The target is nucleoid-associated protein A2X45_23140 from Lentisphaerota.

Target sequence: MFGKLGDMANMLQKAQDMQKKMIAVQEEISKLEVKGESTGGLAEAVVTGDFTVKRIIIKNECAKTADPEIIQEHVTDAVNNAIAKLKIKSKEKMSEVTGGIDLPGLSI

Starting binder: MSEFLEFIEELLEEALELMEDGNPEFFKRFVELAKKLLEIYMKNGGYSEEAERLYRILERIEEFNPDFFDKYENQ

This is the structural model for those sequences.
């Protein structure tokens, strides 16, 4: 009686517990703020976990002396670097929850 | 394949057995839960062809049994 049905109930409970953990981590990820910098630190960007650009900071020396095309390149670089870091951090945080699944007794 | 995707495959296999054994309440819960876990996983860096394929399989399973199991759901 507790053989197959008990194993299925336990697996369902494990999946529900995993869902709660993953939802919590997803909420944590959505609130992350990650900073990226251009070469030389002339531009910085802060991106949130939902991939929104929150802030861009351009140093005065860059803003006052560089051609608009150069400023645009630094801003683009800073934003892309922030996004790249965010993707890595999001994957790391989710893997901490999903990589710890215990599978003994659930083999087919 | 990752440990997470192996776990999803196990949920899918159990859901198929539950359907064969006439356990629609557990079948629906397993399928819905596996889909939601995959959605969160893929949205947060877990996207892969393997994950997407499992998700499509779960969607097809729901399509083949849409209203039959709603009669047995007791919420």
């Amino acid at each position: 009686m507790f053989g197959k049905l008990g194993d299925m109930a336990n697996m369902l409970q494990k999946a529900q517990d995993m869902q709660k953990k993953m939802i919590a981590v997803q909420e944590e990820i959505s609130k992350l703020e990650v900073k990226g910098e251009s070469t030389g630190g002339l531009a910085e960007a802060v991106v949130t976990g939902d991939f929104t650009v929150k802030r861009i900071i351009i140093k005065n020396e860059c803003a006052k002396t560089a051609d608009p095309e150069i400023i645009q390149e630094h801003v683009t670089d800073a934003v892309n670097n922030a996004i790249a870091k965010l993707k890595i951090k999001s994957k790391e945080k989710m893997s901490e929850v999903t990589g710890g699944i215990d599978l003994p007794g659930l083999s087919i | 394949m990752s440990e997470f995707l192996e776990f999803i495959e196990e949920l899918l296999e159990e859901a198929l057995e539950l359907m064969e054994d006439g356990n629609p309440e557990f079948f629906k819960r397993f399928v819905e839960l596996a889909k939601k876990l995959l959605e969160i996983y893929m949205k947060n860096g877990g996207y892969s062809e393997e994950a997407e394929r499992l998700y499509r399989i779960l969607e097809r399973i729901e399509e083949f049994n849409p209203d039959f199991f709603d009669k047995y759901e007791n919420q």

Nothing here is measured: every structure and outcome is a computed prediction.

Trial 1 changes the binder's Phe7 to Met, Glu10 to Arg and Leu11 to Asp, which appears in the model to impair binding severely. In the starting design, Phe7 lies against target Lys14, Ala15 and Ile101, Glu10 against target Met11, and Leu11 against target Met11 and Ala15. The variant has no reliable placement. A carboxylate on this nonpolar patch is a plausible cause, although the changes are not tested separately. The starting design remains the running best.

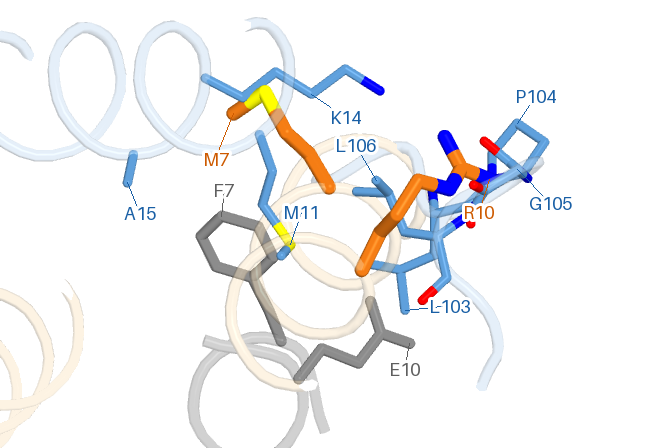
Phe7 to Met and Glu10 to Arg, overlaid on the earlier pose, with old side chains gray, new ones orange and target residues, including Met11, Lys14 and Ala15, blue. The close-ups each come from a single predicted structure, whose polar contacts are dashed; some don't hold up in repeat predictions, and the text doesn't count them.

Trial 2 changes Leu37 to Trp and Gly45 to Glu, and predicted affinity goes down sharply. Leu37, on the binder's second helix, fits against target Ala15, Met18 and Gln19, while Gly45 only grazes target Lys91. The model cannot place the variant with confidence, perhaps because an indole is too large for the leucine's space.

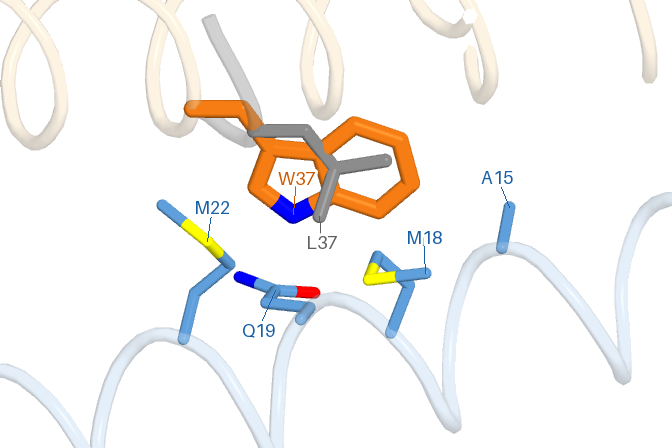
Leu37 to Trp beside target Ala15, Met18, Gln19 and Met22.

In trial 3, as a result of Asp21 to Glu and Leu37 to His, computed affinity decreases greatly. No dependable pose emerges. Asp21 has no regular target partner in the running best, so suspicion falls on position 37, where a rigid ring again replaces leucine.

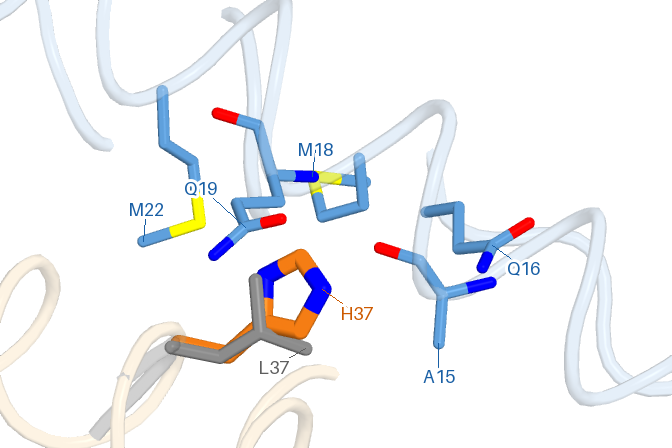
Leu37 to His, overlaid on the earlier pose, near target Ala15, Met18 and Gln19.

Trial 4 combines Glu14 to Met, Tyr41 to Gln and Asn44 to Tyr, and next to the running best, the variant is predicted to bind about equally well. The binder's Met14 adds target Met8 to the existing contact with target Met11. Tyr44 keeps the asparagine's contacts with target Ile29 and Met94 and also rests on target Gln26, forming a hydrogen bond to it. Gln41, however, only brushes target Met22, Met94 and Thr98, whereas the tyrosine sat firmly on Thr98. Gains and losses may cancel, and the changes are not kept.

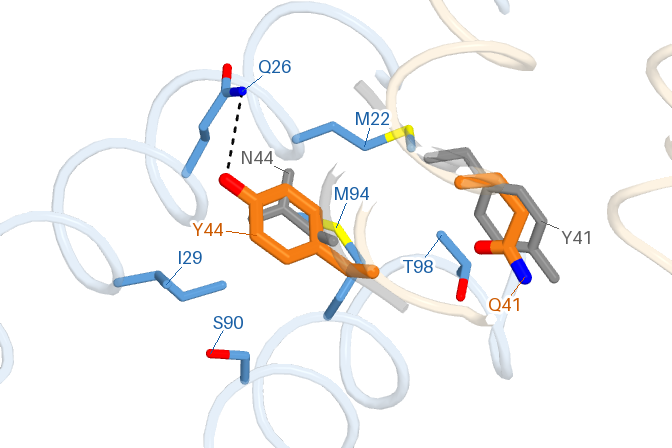
Asn44 to Tyr and Tyr41 to Gln, with target Gln26, Ile29, Met94 and Thr98.

In trial 5, Glu6 to Tyr, Leu37 to Ile and Asn44 to Asp render the modeled binder far less sticky toward the target. Its position becomes uncertain. Glu6 makes only a glancing contact with target Leu103, so the other sites seem likelier causes. Isoleucine branches close to the backbone and may fit poorly at 37, while aspartate would bring a charge against target Ile29 and Met94.

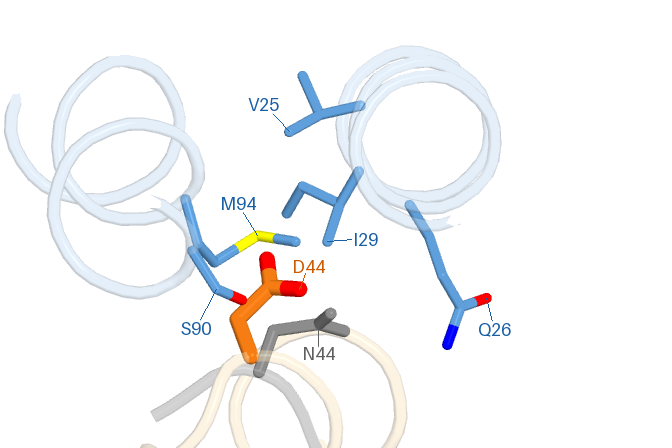
Asn44 to Asp, overlaid on the earlier pose, near target Gln26, Ile29 and Met94.

Trial 6 changes Asn44 to Tyr and Tyr47 to Ser, and the pair is predicted to help binding. From its loop, Tyr44 covers target Gln26 and Ser90 as well as Ile29 and Met94, a broad surface that suits an aromatic ring. Neither residue at binder position 47 touches the target consistently. The contacts therefore point to Tyr44, though an indirect effect of Ser47 remains possible. Both changes enter the running best.

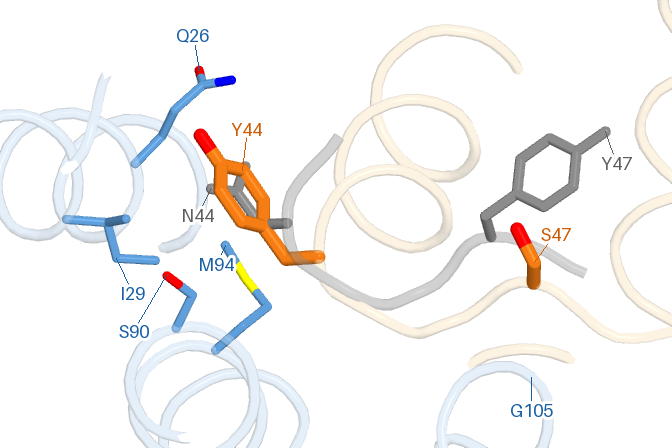
Asn44 to Tyr and Tyr47 to Ser, with target Gln26, Ile29, Ser90 and Met94.

Trial 7 models Arg29 to Glu with Leu37 to Trp, which appears to impair binding badly. In the running best, Arg29 leans on target Leu12, and Leu37 is surrounded by target Ala15, Met18, Gln19 and Met22. The variant finds no convincing pose. Trp37 has now fared this way with different companion changes, strengthening the inference that it crowds the site.

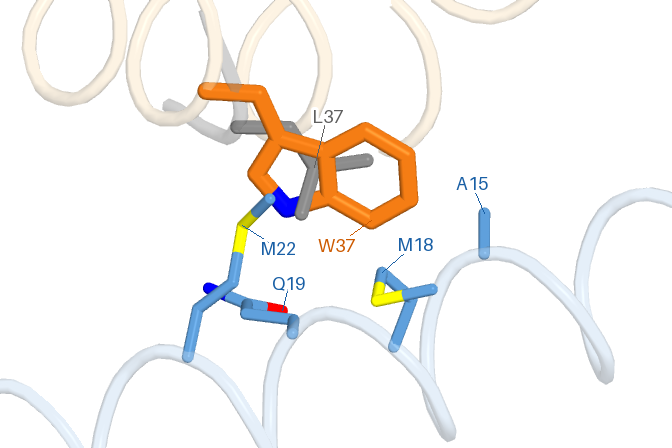
Leu37 to Trp among target Ala15, Met18, Gln19 and Met22.

Under trial 8's changes, Glu14 to Met, Lys36 to Thr and Leu37 to Gln, predicted affinity goes up. Gln37 retains the contacts with target Met18, Gln19 and Met22 and forms a hydrogen bond to the backbone of target Ala15. Slender and flexible, glutamine may fit where rings and isoleucine seem not to. Thr36 settles against target Gln19, which the lysine hardly reached, and Met14 lies across target Met8 and Met11. Elsewhere, binder Phe7 gains target Met11, while binder Leu33 loses target Leu12. The credit belongs to the changes as a group, and all are carried forward.

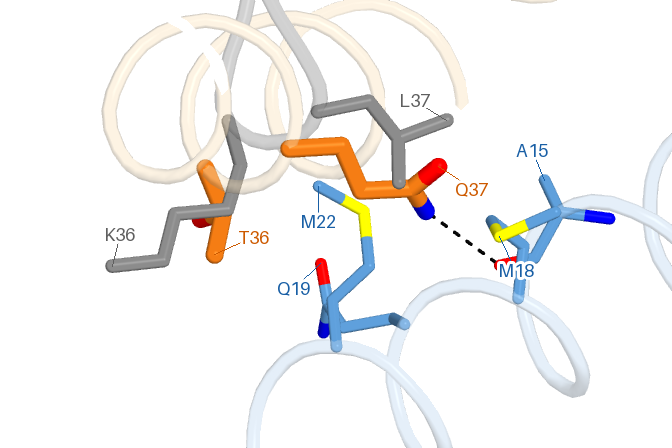
Leu37 to Gln and Lys36 to Thr, with target Ala15, Met18, Gln19 and Met22.

As a result of Tyr41 to Gln and Glu50 to Asp in trial 9, computed affinity decreases steeply. Position 41 loses its hold on target Thr98, and position 50 stays out of regular contact. The binder shifts: its Phe4 leaves target Thr98 for Ala15 and Met18, its Phe7 loses target Lys14, and its Glu10 loses target Met11. Tyr41 may help fix the binder's orientation, although its replacement was tolerated in the setting of trial 4.

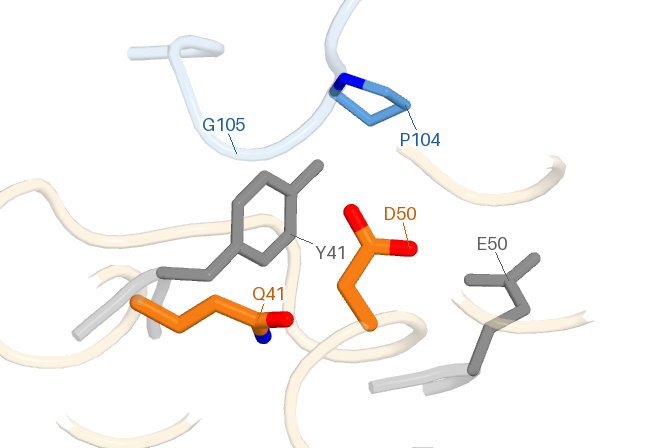
Tyr41 to Gln and Glu50 to Asp, with the old binder overlaid on the new pose and target Pro104 and Gly105 drawn.

Trial 10 reverts Thr36 to Lys, Gln37 to Leu and Tyr44 to Asn, and the variant is predicted to bind much worse than the running best. Lys36 scarcely reaches target Gln19, and Leu37 fills its site but cannot hydrogen-bond to the backbone of target Ala15. Asn44 keeps target Ile29 and Met94 but gives up Gln26 and Phe51, which the tyrosine reaches in the running best. Met14 and Ser47 are still present, so they do not sustain the gains by themselves.

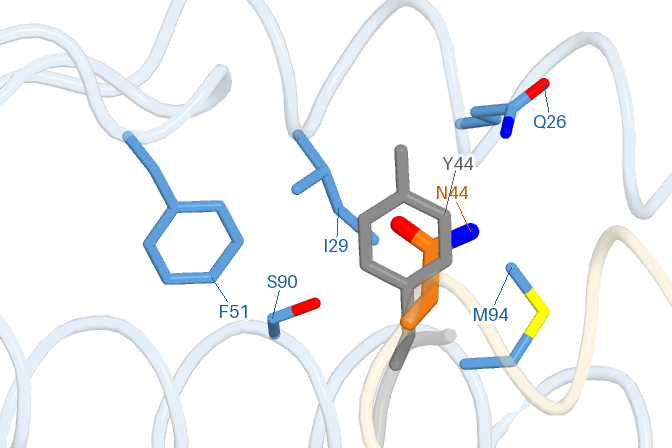
Tyr44 to Asn beside target Gln26, Ile29, Phe51 and Met94.

In trial 11, Glu10 to Asp, Leu11 to Ile and Tyr41 to Gln make the binder much less sticky in the prediction. The shorter Asp10 no longer holds target Met11, Ile11 trades target Ala15 for Leu12, and Gln41 has no lasting partner. The pose moves, with binder Phe4 again leaving target Thr98 and binder Phe30 losing target Met8. The resemblance to trial 9 implicates the shared Gln41, though the first-helix changes may add to the loss.

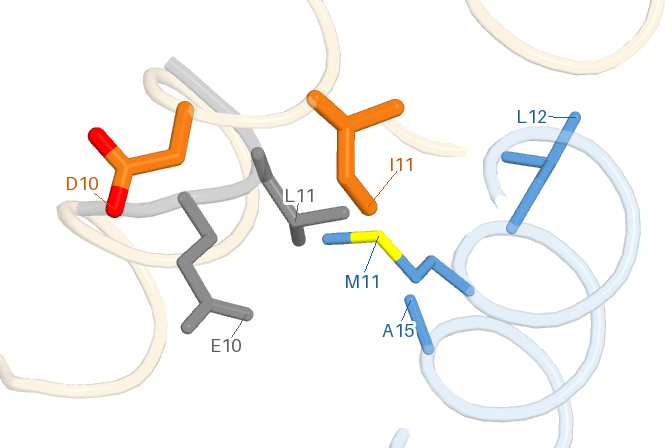
Leu11 to Ile and Glu10 to Asp, with target Met11, Leu12 and Ala15.

Trial 12 changes Glu6 to Ile, Phe7 to Pro and Tyr44 to His, a set expected to hurt binding greatly. In the running best, Glu6 touches target Leu106, and Phe7 spans target Met11, Lys14, Ala15 and Met18. The variant cannot be positioned reliably. Proline removes that aromatic surface and probably distorts the first helix, while histidine offers a smaller, more polar ring to target Ile29, Phe51 and Met94.

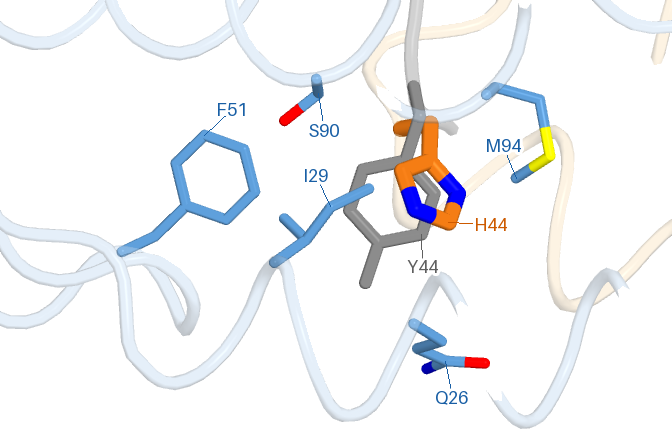
Tyr44 to His near target Gln26, Ile29, Phe51 and Met94.

Trial 13 models Arg29 to Ser, Phe30 to Arg and Arg53 to Asn, and binding appears to be severely impaired. No trustworthy complex results. Arg29 only skims target Leu12 and Gln16, and Arg53 has no steady partner, but Phe30 nestles against target Met8, Met11 and Leu12. Putting a charge into that hydrophobic cluster is the likeliest explanation.

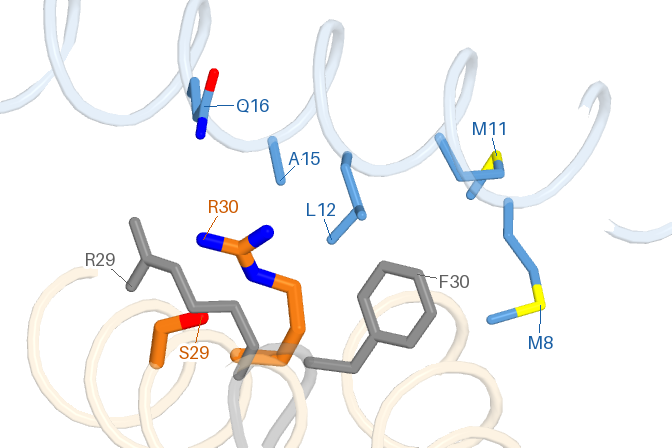
Phe30 to Arg and Arg29 to Ser, with target Met8, Met11, Leu12 and Gln16.

Under Leu33 to Tyr, Thr36 to Gln and Gln37 to Ser in trial 14, modeled affinity goes down. Tyr33 keeps target Ala15, Gln16 and Gln19 and adds Leu12, while Gln36 hydrogen-bonds to target Gln19. Ser37, however, loses the bond to the target's backbone and makes only faint contact with Met18, Gln19 and Met22. Binder Ile40 also trades target Met94 for Ile23. The new contacts may not make up for an underfilled site at 37.

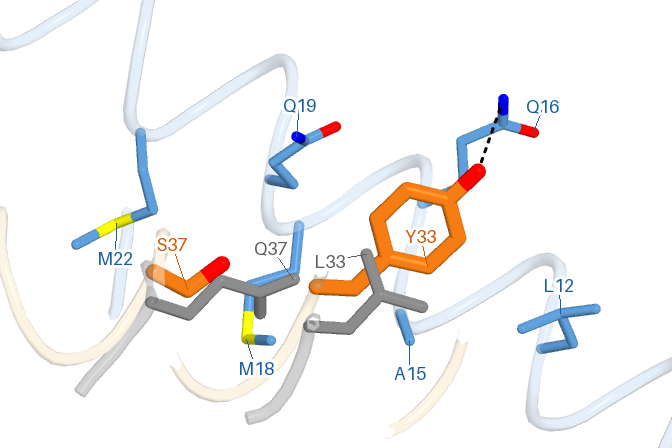
Leu33 to Tyr and Gln37 to Ser, with target Leu12, Ala15, Met18 and Gln19.

In trial 15, as a result of Ile40 to Leu and Glu50 to Asp, predicted affinity decreases markedly. Ile40 lies against target Met22 and Met94, while Glu50 has no consistent contact. The variant's pose is unresolved. Leucine is similarly hydrophobic, so its different branching may matter, but Asp50 also appeared in trial 9 and cannot be excluded.

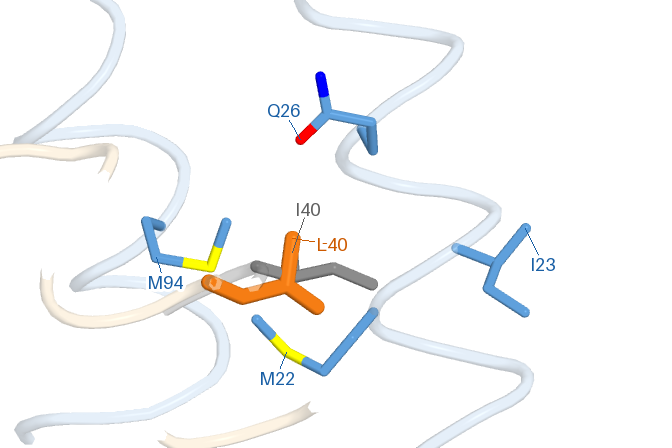
Ile40 to Leu near target Met22, Ile23, Gln26 and Met94.

Trial 16 pairs Ile40 to Leu with Tyr41 to Gln, and the variant is computed to bind far worse than the running best. Leu40 leaves target Met22 and Met94 for Ile23, and Gln41 lets go of target Thr98. The binder shifts, its Phe4, Phe7 and Glu10 losing contacts as in trial 9. A new hydrogen bond from binder Arg29 to target Gln13 evidently does not compensate.

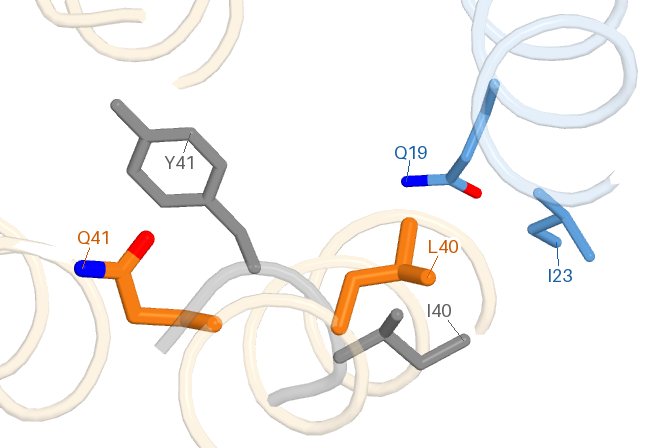
Ile40 to Leu and Tyr41 to Gln, with the old binder overlaid on the new pose and target Gln19 and Ile23 drawn.

The overall best is the design from trial 8, carrying Glu14 to Met, Lys36 to Thr, Leu37 to Gln, Asn44 to Tyr and Tyr47 to Ser. It is predicted to bind far better than the start, with a confidently modeled interface.

Final binder: MSEFLEFIEELLEMALELMEDGNPEFFKRFVELAKTQLEIYMKYGGSSEEAERLYRILERIEEFNPDFFDKYENQ

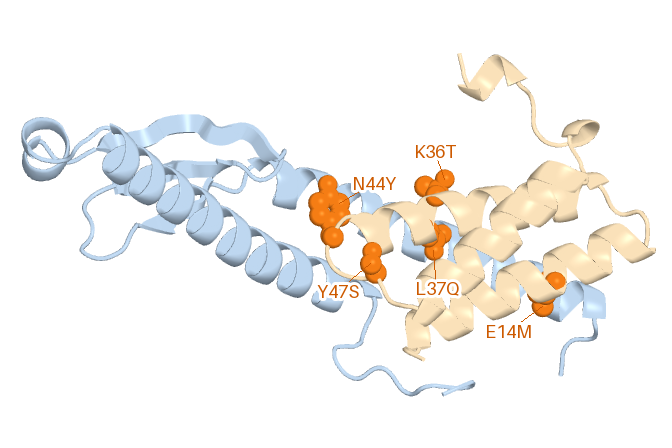
The whole final complex, with the target pale blue, the binder pale orange and side chains that differ from the start as orange spheres.

The predictions favor a largely nonpolar face along the target's methionine-rich helix. The binder's Phe7, Leu11, Met14, Leu18, Phe26 and Phe30 cover the stretch from target Met8 to Met18, with binder Glu17 and Asp21 forming salt bridges to target Lys4 at the edge. In the middle, binder Leu33 and Thr36 meet target Gln19, and position 37 does best with a flexible, medium-length side chain such as glutamine, which can both pack and bond to the backbone of target Ala15. Farther along, the models favor binder Ile40 against target Met22 and Met94, the rings of binder Phe4 and Tyr41 on target Thr98, and binder Tyr44 across target Gln26, Ile29, Phe51 and Met94.

Since every trial combines changes, the warnings are inferences. The predictions disfavor charge at binder positions 11, 30 and 44, proline at 7, and rings, isoleucine or a very short side chain at 37. They also argue against giving up the tyrosines at 41 and 44, and against assuming that leucine and isoleucine are interchangeable on this surface.